User: The target is an oxidoreductase-like protein from Lasiosphaeriaceae.

Target sequence: MGLLGFFGQSEADKRATEIRTGTVAPKRAERQRCWEARDGFFACLDAHEIIDPVKDEKAAGRACAKENVKFEQDCAREWVTYFKKWRVQDIRKRARLEALQAQGATKMDVNSDFAARR

Starting nanobody, numbered sequentially along the chain: QVQLVESGGGLVQAGDSLTLSCAASGRTSSIAAMGWFRQHPGKEREFVASIVPAAGIIYYADSVKGRFTISRDDVKNMVYLQMNSLKPEDTAVYYCAATLDIYNANLDDGDNYWGQGTQVTVSS

Predicted starting complex, target first:
């Protein structure tokens, strides 16, 4: 740590801890950093074909440790837990929709549901 | 679409407790987050509390921490704000808010559904 950031780093460290522990609500920029870190971790999981980083914790830790550390640093703990569960649900939902389309299921207007997810 | 109806406001004395309720109807299964805001006379609406039901995540504004509690009844699609140790500074119109967008889970993005508001007045 450089002397140039001494006072700013102390306040930033306190803020980061308050966000991680859920003591304060993150602002938009802090949420964006969390989501970018989540996306980095999930991209790493995708590249290693890991769907559920909780059930496959050792494999995820060996392959994606740096990405998971950043995700856990930039997000509140409860958000980390939620997004790891959400990933599994999202992958299964996509797989179910693809299976229905492959089986010739009746066309459904899913565009509004996909827009809501963004 | 989602419709929100607040109730439970009124006139109370400092130190009293009050519970606000928000009934959600419509596409309630699509709600990603709900919360409470308040608007003091002549000021902008400000955040009070939020809940992300699927994740169990709750946030409070610093000014209400320890005095207010947000909670949810999944069966009734109700969100509550228990307000204890009320102060004259808590006097405001209280609004229920909801979003369908998990990326707006803190309800600060402007894509919220809003109720009509309920007046809370705390006299000294």
């Amino acid at each position: 740590m450089g002397l140039l950031g001494f006072f700013g780093q102390s306040e930033a460290d306190k803020r980061a801890t308050e966000i991680r522990t859920g003591t304060v609500a993150p602002k938009r920029a802090e949420r964006q950093r969390c989501w970018e870190a989540r996306d980095g971790f999930f991209a790493c999981l995708d590249a290693h074909e890991i769907i559920d980083p909780v059930k496959d914790e050792k494999a995820a830790g060996r392959a994606c440790a740096k990405e998971n550390v950043k995700f856990e640093q930039d997000c509140a703990r409860e958000w980390v837990t939620y997004f790891k569960k959400w990933r599994v649900q999202d992958i299964r939902k996509r797989a179910r929709l693809e299976a229905l389309q492959a089986q010739g299921a009746t066309k459904m207007d899913v565009n509004s549901d996909f827009a809501a997810r963004r | 679409q989602v419709q929100l109806v607040e109730s439970g406001g009124g006139l109370v004395q400092a130190g009293d407790s009050l519970t606000l309720s928000c009934a959600a109807s419509g596409r309630t299964s699509s709600i990603a987050a709900m919360g409470w805001f308040r608007q003091h006379p002549g000021k902008e609406r400000e955040f009070v509390a939020s809940i992300v039901p699927a994740a169990g995540i709750i946030y409070y504004a610093d000014s209400v921490k320890g005095r207010f509690t947000i909670s949810r009844d999944d069966v009734k699609n109700m969100v509550y704000l228990q307000m204890n140790s009320l102060k004259p500074e808590d006097t405001a119109v209280y609004y229920c808010a909801a979003t369908l967008d998990i990326y707006n889970a803190n309800l600060d993005d402007g894509d919220n559904y809003w109720g009509q508001g309920t007046q809370v007045t705390v006299s000294s």

Advisor: Every structure and outcome here reflects a computational prediction of the interface, not a laboratory measurement.

User: What happens to binding when the binder carries Tyr59Trp in CDR2?

Advisor: Tyr59 has no assignable contacts, since the starting binder cannot be placed reliably on the target. Binding probably deteriorates. The variant's placement is also uncertain, so contacts offer no explanation. The starting design remains the template, the best so far.

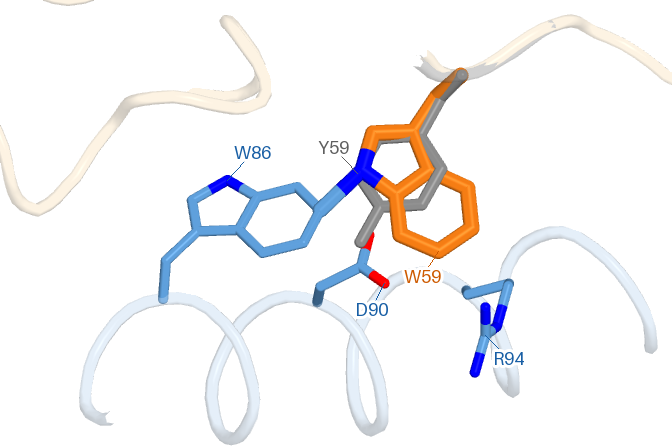
Tyr59Trp near target Trp86, Asp90 and Arg94, with the old binder overlaid on the new pose (old side chain gray, new orange, target blue). In every panel, a dashed line is a polar contact in that particular model; the discussion ignores those that don't recur across predictions.

User: What's the effect of Arg27Asp + Leu100Phe, in CDR1 and CDR3, where neither residue has a known partner?

Advisor: Neutral, by prediction. The binder still finds no convincing position, and the template stays.

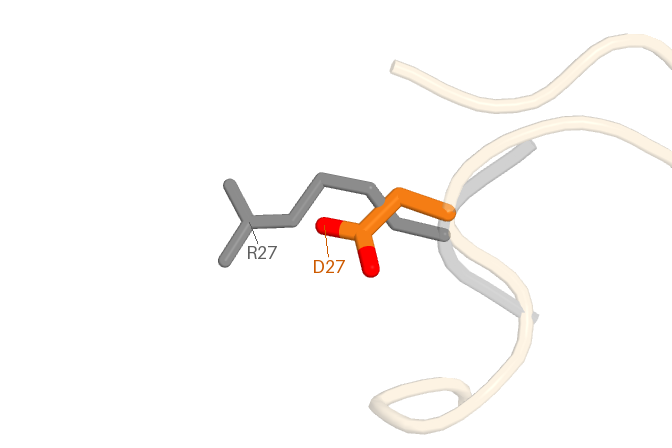
Arg27Asp, with the old binder overlaid on the new pose and no target residue close enough to draw.

User: Ile102 in CDR3 is likewise unplaced. How would Ile102Val fare?

Advisor: Likely on par with the template, which is retained. The shorter side chain leaves the pose unresolved.

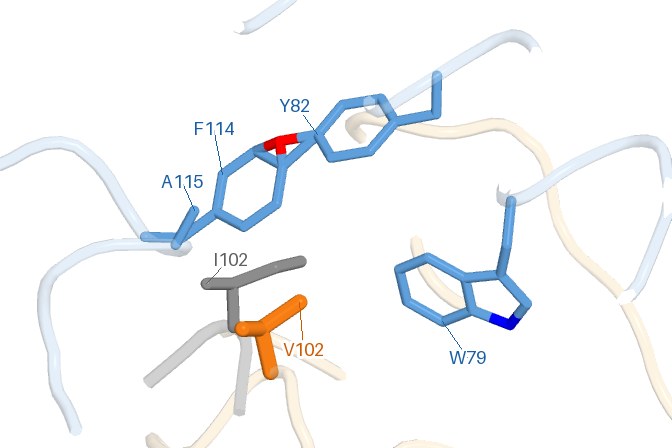
Ile102Val with target Trp79, Tyr82, Phe114 and Ala115.

User: Is binding diminished by Ile102Leu + Tyr103Asp, at CDR3 neighbours without defined contacts?

Advisor: No, it is predicted to be enhanced, and this becomes the template. A credible pose emerges, with Leu102 against the target's helical Trp79, Tyr82 and Phe83, and Asp103 against its Trp35. Leucine plausibly suits that aromatic patch, but either substitution could be responsible.

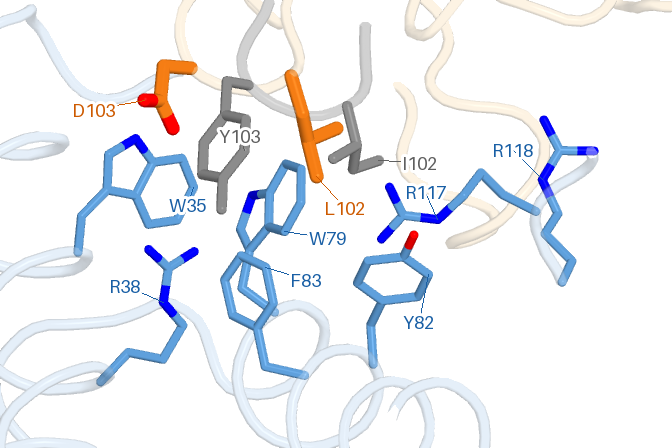
Ile102Leu + Tyr103Asp with target Trp35, Arg38, Trp79, Tyr82 and Phe83.

User: If Tyr59Trp + Asp108Glu were the only difference from this template, would binding remain the same?

Advisor: Tyr59 lies along the target loop at Val24, Ala25 and Pro26 and hydrogen-bonds to Trp79, while Asp108 in CDR3 forms a salt bridge with target Arg31. Predicted binding would fall sharply, and the pose becomes unreliable. Tryptophan may be too bulky here, though the longer glutamate could contribute.

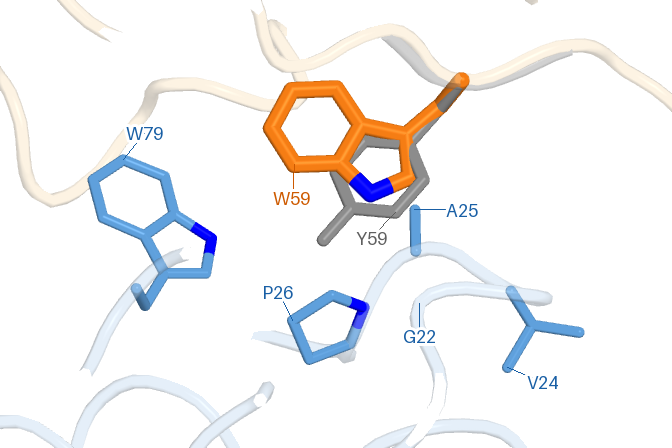
Tyr59Trp overlaid on the earlier pose, with target Gly22, Val24, Ala25, Pro26 and Trp79.

User: Ala55 in CDR2 touches target Tyr82. What happens with Ala55Val?

Advisor: Binding probably improves greatly, making this the template. Val55 reaches target Glu78 and Trp79 as well as Tyr82, so its extra methyl groups likely fill space against the helix. That apparently outweighs binder Ile57 leaving Trp79 and Leu102 leaving Phe83.

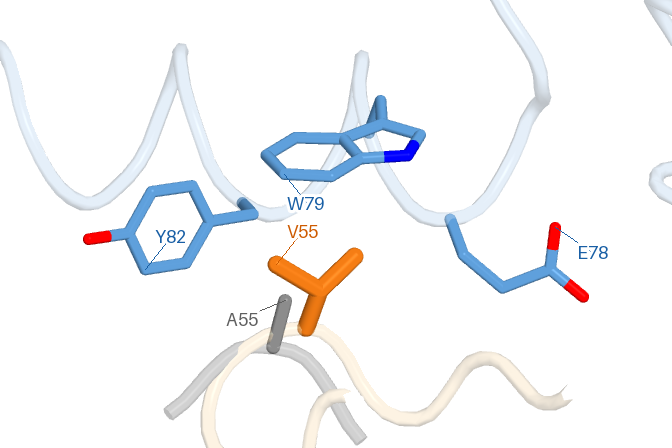
Ala55Val with target Glu78, Trp79 and Tyr82.

User: Val55 and Leu102 both rest on target Trp79 and Tyr82, and Val55 also on Glu78. What's the effect of Val55Ile + Leu102Ile?

Advisor: Strongly negative, in the prediction. Both positions keep their partners, while binder Asp103 gains a salt bridge to target Arg38 and binder Ile57 loses Glu78. These contacts don't explain so large a drop, although isoleucine might crowd position 55.

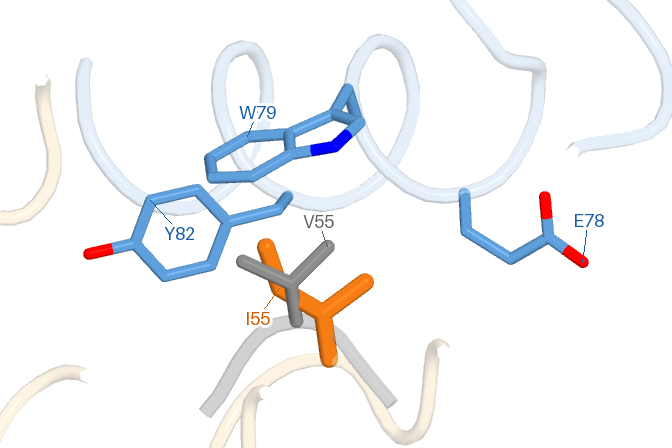
Val55Ile with target Glu78, Trp79 and Tyr82.

User: How would Val55Ala + Asn106Pro fare? Val55 sits on that helix, while Asn106 in CDR3 hydrogen-bonds to the target's Pro26 backbone and leans on Arg31.

Advisor: Likely far worse than the template. Ala55 retains only Tyr82, and Pro106 makes no lasting contact. Binder Phe47 and Ile57 pick up target Ala25 and Trp79, and Asp108 replaces Asp109 in pairing with target Arg28. Undoing the valine probably hurts, and proline may also distort CDR3.

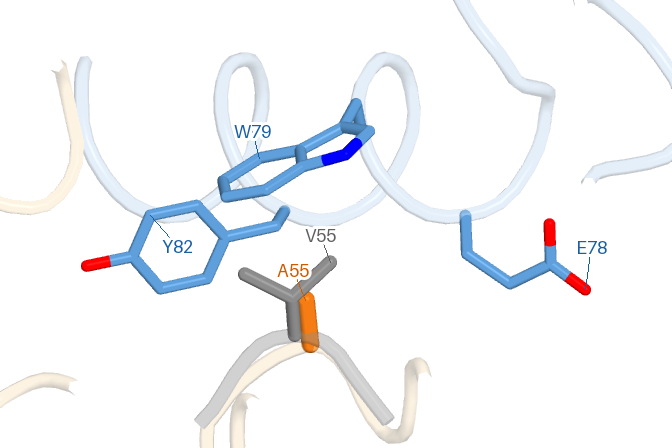
Val55Ala with target Glu78, Trp79 and Tyr82.

User: Tyr59 now covers target Gly22, Val24, Ala25 and Pro26, still hydrogen-bonding to Trp79. Is binding diminished by Tyr59Arg?

Advisor: Yes, predicted binding is greatly diminished, and no dependable pose remains. A flexible, charged chain presumably cannot replace a flat ring lying against this largely nonpolar loop.

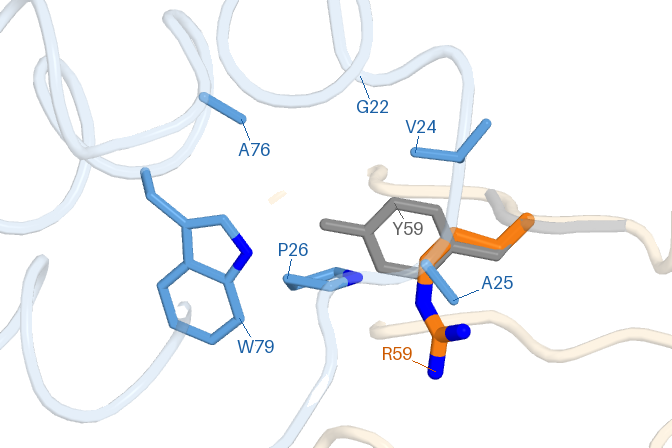
Tyr59Arg overlaid on the earlier pose, with target Val24, Ala25, Pro26 and Trp79.

User: Tyr59 and Asn106 both engage the target loop at Pro26. Would binding remain the same with Tyr59Glu + Asn106Glu?

Advisor: No, it is expected to decrease steeply, with the binder no longer reliably placed. Losing the ring and bringing charges against the loop may both cost something, but their shares cannot be separated.

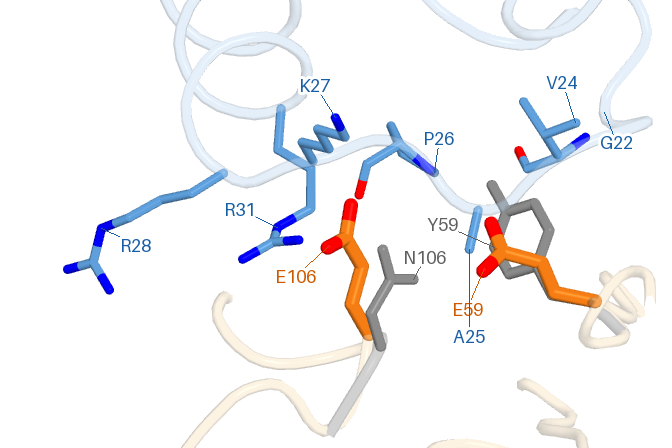
Tyr59Glu + Asn106Glu overlaid on the earlier pose, with target Val24, Pro26, Lys27, Arg28 and Arg31.

User: What happens with Val55Leu + Tyr59Ile, which alters CDR2's contacts with both the target helix and the loop?

Advisor: Binding probably deteriorates severely, and the pose is uncertain. Both replacements are hydrophobic, suggesting that shape or the tyrosine's hydrogen bond matters beyond greasiness.

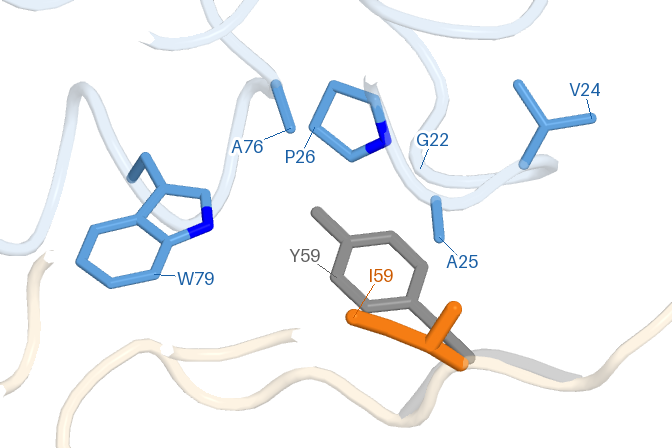
Tyr59Ile overlaid on the earlier pose, with target Val24, Ala25, Pro26 and Trp79.

User: Asp108 pairs with target Arg31. What's the effect of Asp108Ser?

Advisor: Negative, as modelled. Ser108 only grazes Arg31. Binder Asn106 gains a hydrogen bond to that arginine, but this apparently cannot replace the charge pair.

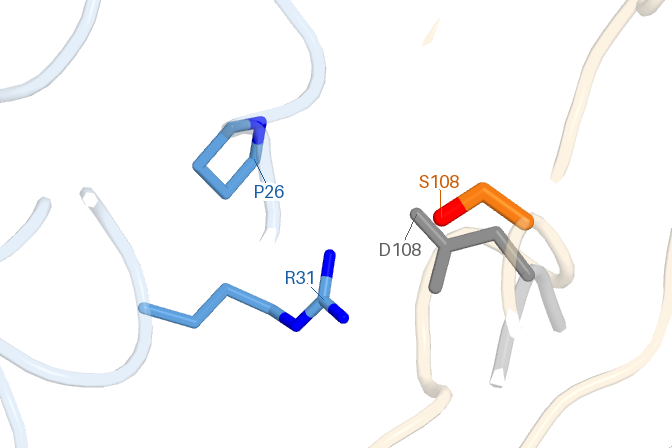
Asp108Ser with target Pro26 and Arg31.

User: Val52 in CDR2 rests against target Trp79, which is also Tyr59's hydrogen-bond partner. How would Val52Leu + Tyr59Phe fare?

Advisor: Likely much worse than the template, with no trustworthy pose. Phenylalanine keeps the ring but lacks the hydroxyl, which hints that the hydrogen bond matters. Crowding by Leu52 is also possible.

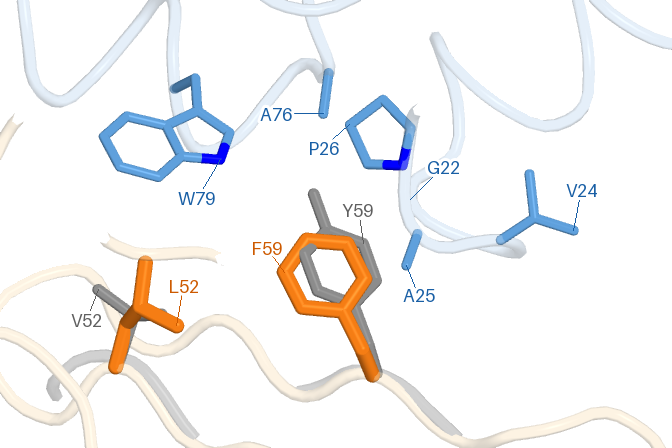
Val52Leu + Tyr59Phe overlaid on the earlier pose, with target Val24, Pro26, Ala76 and Trp79.

User: Leu102 touches target Trp79 and Tyr82, and Asn106 touches Pro26 and Arg31. Is binding diminished by Leu102Ile + Asn106Leu?

Advisor: No, computed binding is enhanced, and this becomes the template. Ile102 keeps both aromatic partners, while Leu106 has no persistent contact. Binder Ile57 regains target Trp79, Asp103 pairs with Arg38, and Leu107 meets Pro26, though binder Asp109 loses its bridge to Arg28. The gain may come from CDR3 settling differently, with neither substitution isolated. Since Ile102 is acceptable here, Val55Ile looks the likelier culprit in their earlier pairing.

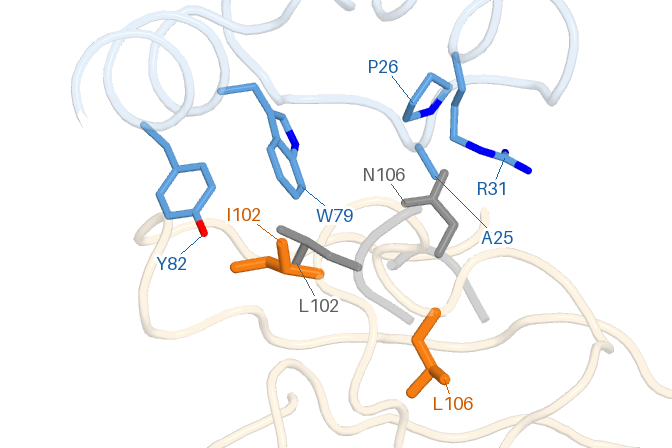
Leu102Ile + Asn106Leu with target Ala25, Pro26, Arg31, Trp79 and Tyr82.

User: Val55 still meets the target helix, and Tyr59 the loop and Trp79. Would binding remain the same with Val55Leu + Tyr59Asn?

Advisor: No, it would probably decrease greatly, and the placement becomes doubtful. Asparagine can hydrogen-bond but is presumably too short to span tyrosine's contacts, and leucine may fit poorly at 55.

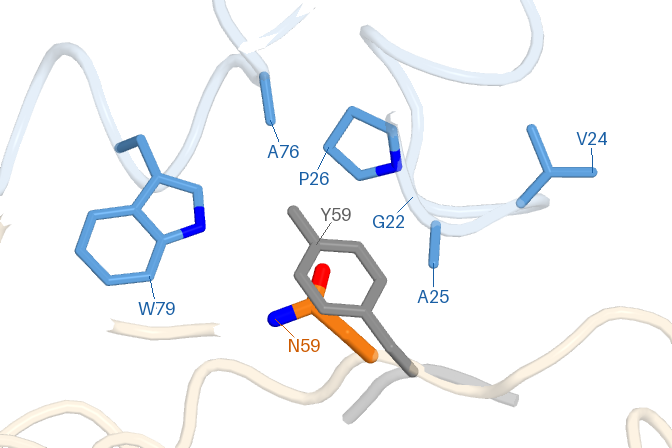
Tyr59Asn with target Gly22, Val24, Ala25, Pro26 and Trp79.

User: Ile58 in CDR2 just brushes target Gly22, and Asp108 still pairs with Arg31. What happens with Ile58Thr + Asp108Ser?

Advisor: Binding probably deteriorates. Thr58 stays marginal, and Ser108 only skims target Arg28 and Arg31. Binder Leu106 takes over Pro26 and Arg31 from Leu107, Asp109 pairs with Arg31, and Tyr59 loses Gly22. Losing Asp108's salt bridge is a plausible cause, matching the trial of Asp108Ser alone.

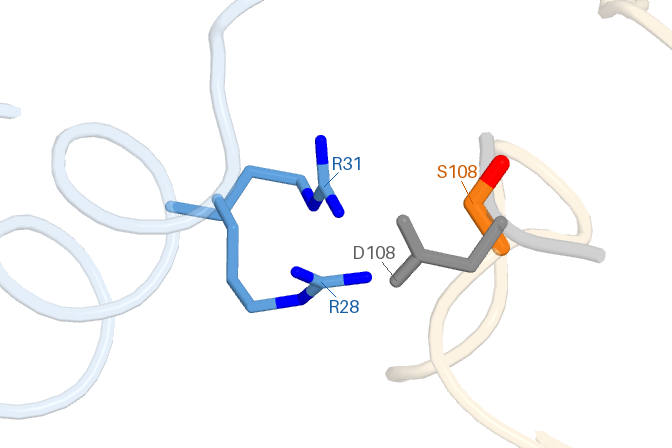
Asp108Ser with target Arg28 and Arg31.

User: Asn104 in CDR3 has no stable partner, whereas Asp108 holds target Arg31. What's the effect of Asn104Glu + Asp108Ser?

Advisor: Neutral, by prediction, so the template stays. Ser108 disengages, but Glu104 forms its own salt bridge with Arg31. This suggests that an acid at another position can compensate.

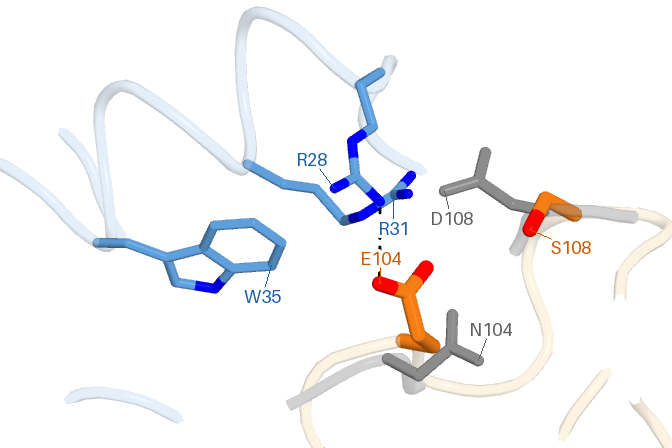
Asn104Glu + Asp108Ser with target Arg28, Arg31 and Trp35.

User: Which design is best overall?

Advisor: The one carrying Ala55Val + Tyr103Asp + Asn106Leu, with position 102 back to isoleucine. It is predicted to bind far better than the start, through a confidently modelled interface.

Its sequence: QVQLVESGGGLVQAGDSLTLSCAASGRTSSIAAMGWFRQHPGKEREFVASIVPAVGIIYYADSVKGRFTISRDDVKNMVYLQMNSLKPEDTAVYYCAATLDIDNALLDDGDNYWGQGTQVTVSS

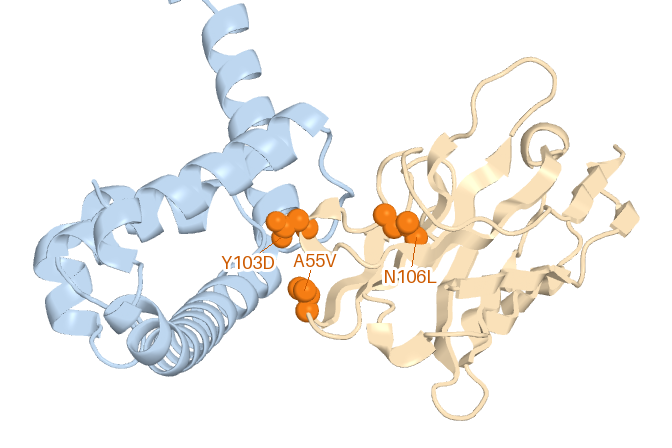
The final complex, with the target pale blue, the binder pale orange and side chains that differ from the start as orange spheres.

User: What does this target want from a binder?

Advisor: The predictions favor compact hydrophobic side chains around its Trp79 and Tyr82, supplied by binder Val52, Ala54, Val55, Ile57, Ile102 and Ala105. Valine is preferred at 55, where alanine reaches less of the helix and larger residues, tried only alongside other substitutions, fare badly. Position 102 accommodates leucine or isoleucine, depending on its neighbours.

Along the target loop from Gly22 to Pro26, they favor tyrosine at 59, which covers the loop while hydrogen-bonding to Trp79. Binder Leu107 adds contact with Pro26, and framework Lys65 hydrogen-bonds to the Thr23 backbone. Position 106 need not touch the target. They also favor acids facing the target's arginines: Asp103 for Arg38, and Asp108 or Glu104 for Arg31.

They argue against replacing Tyr59, resizing Val55, or removing the acid at 108 without supplying another, as Glu104 does.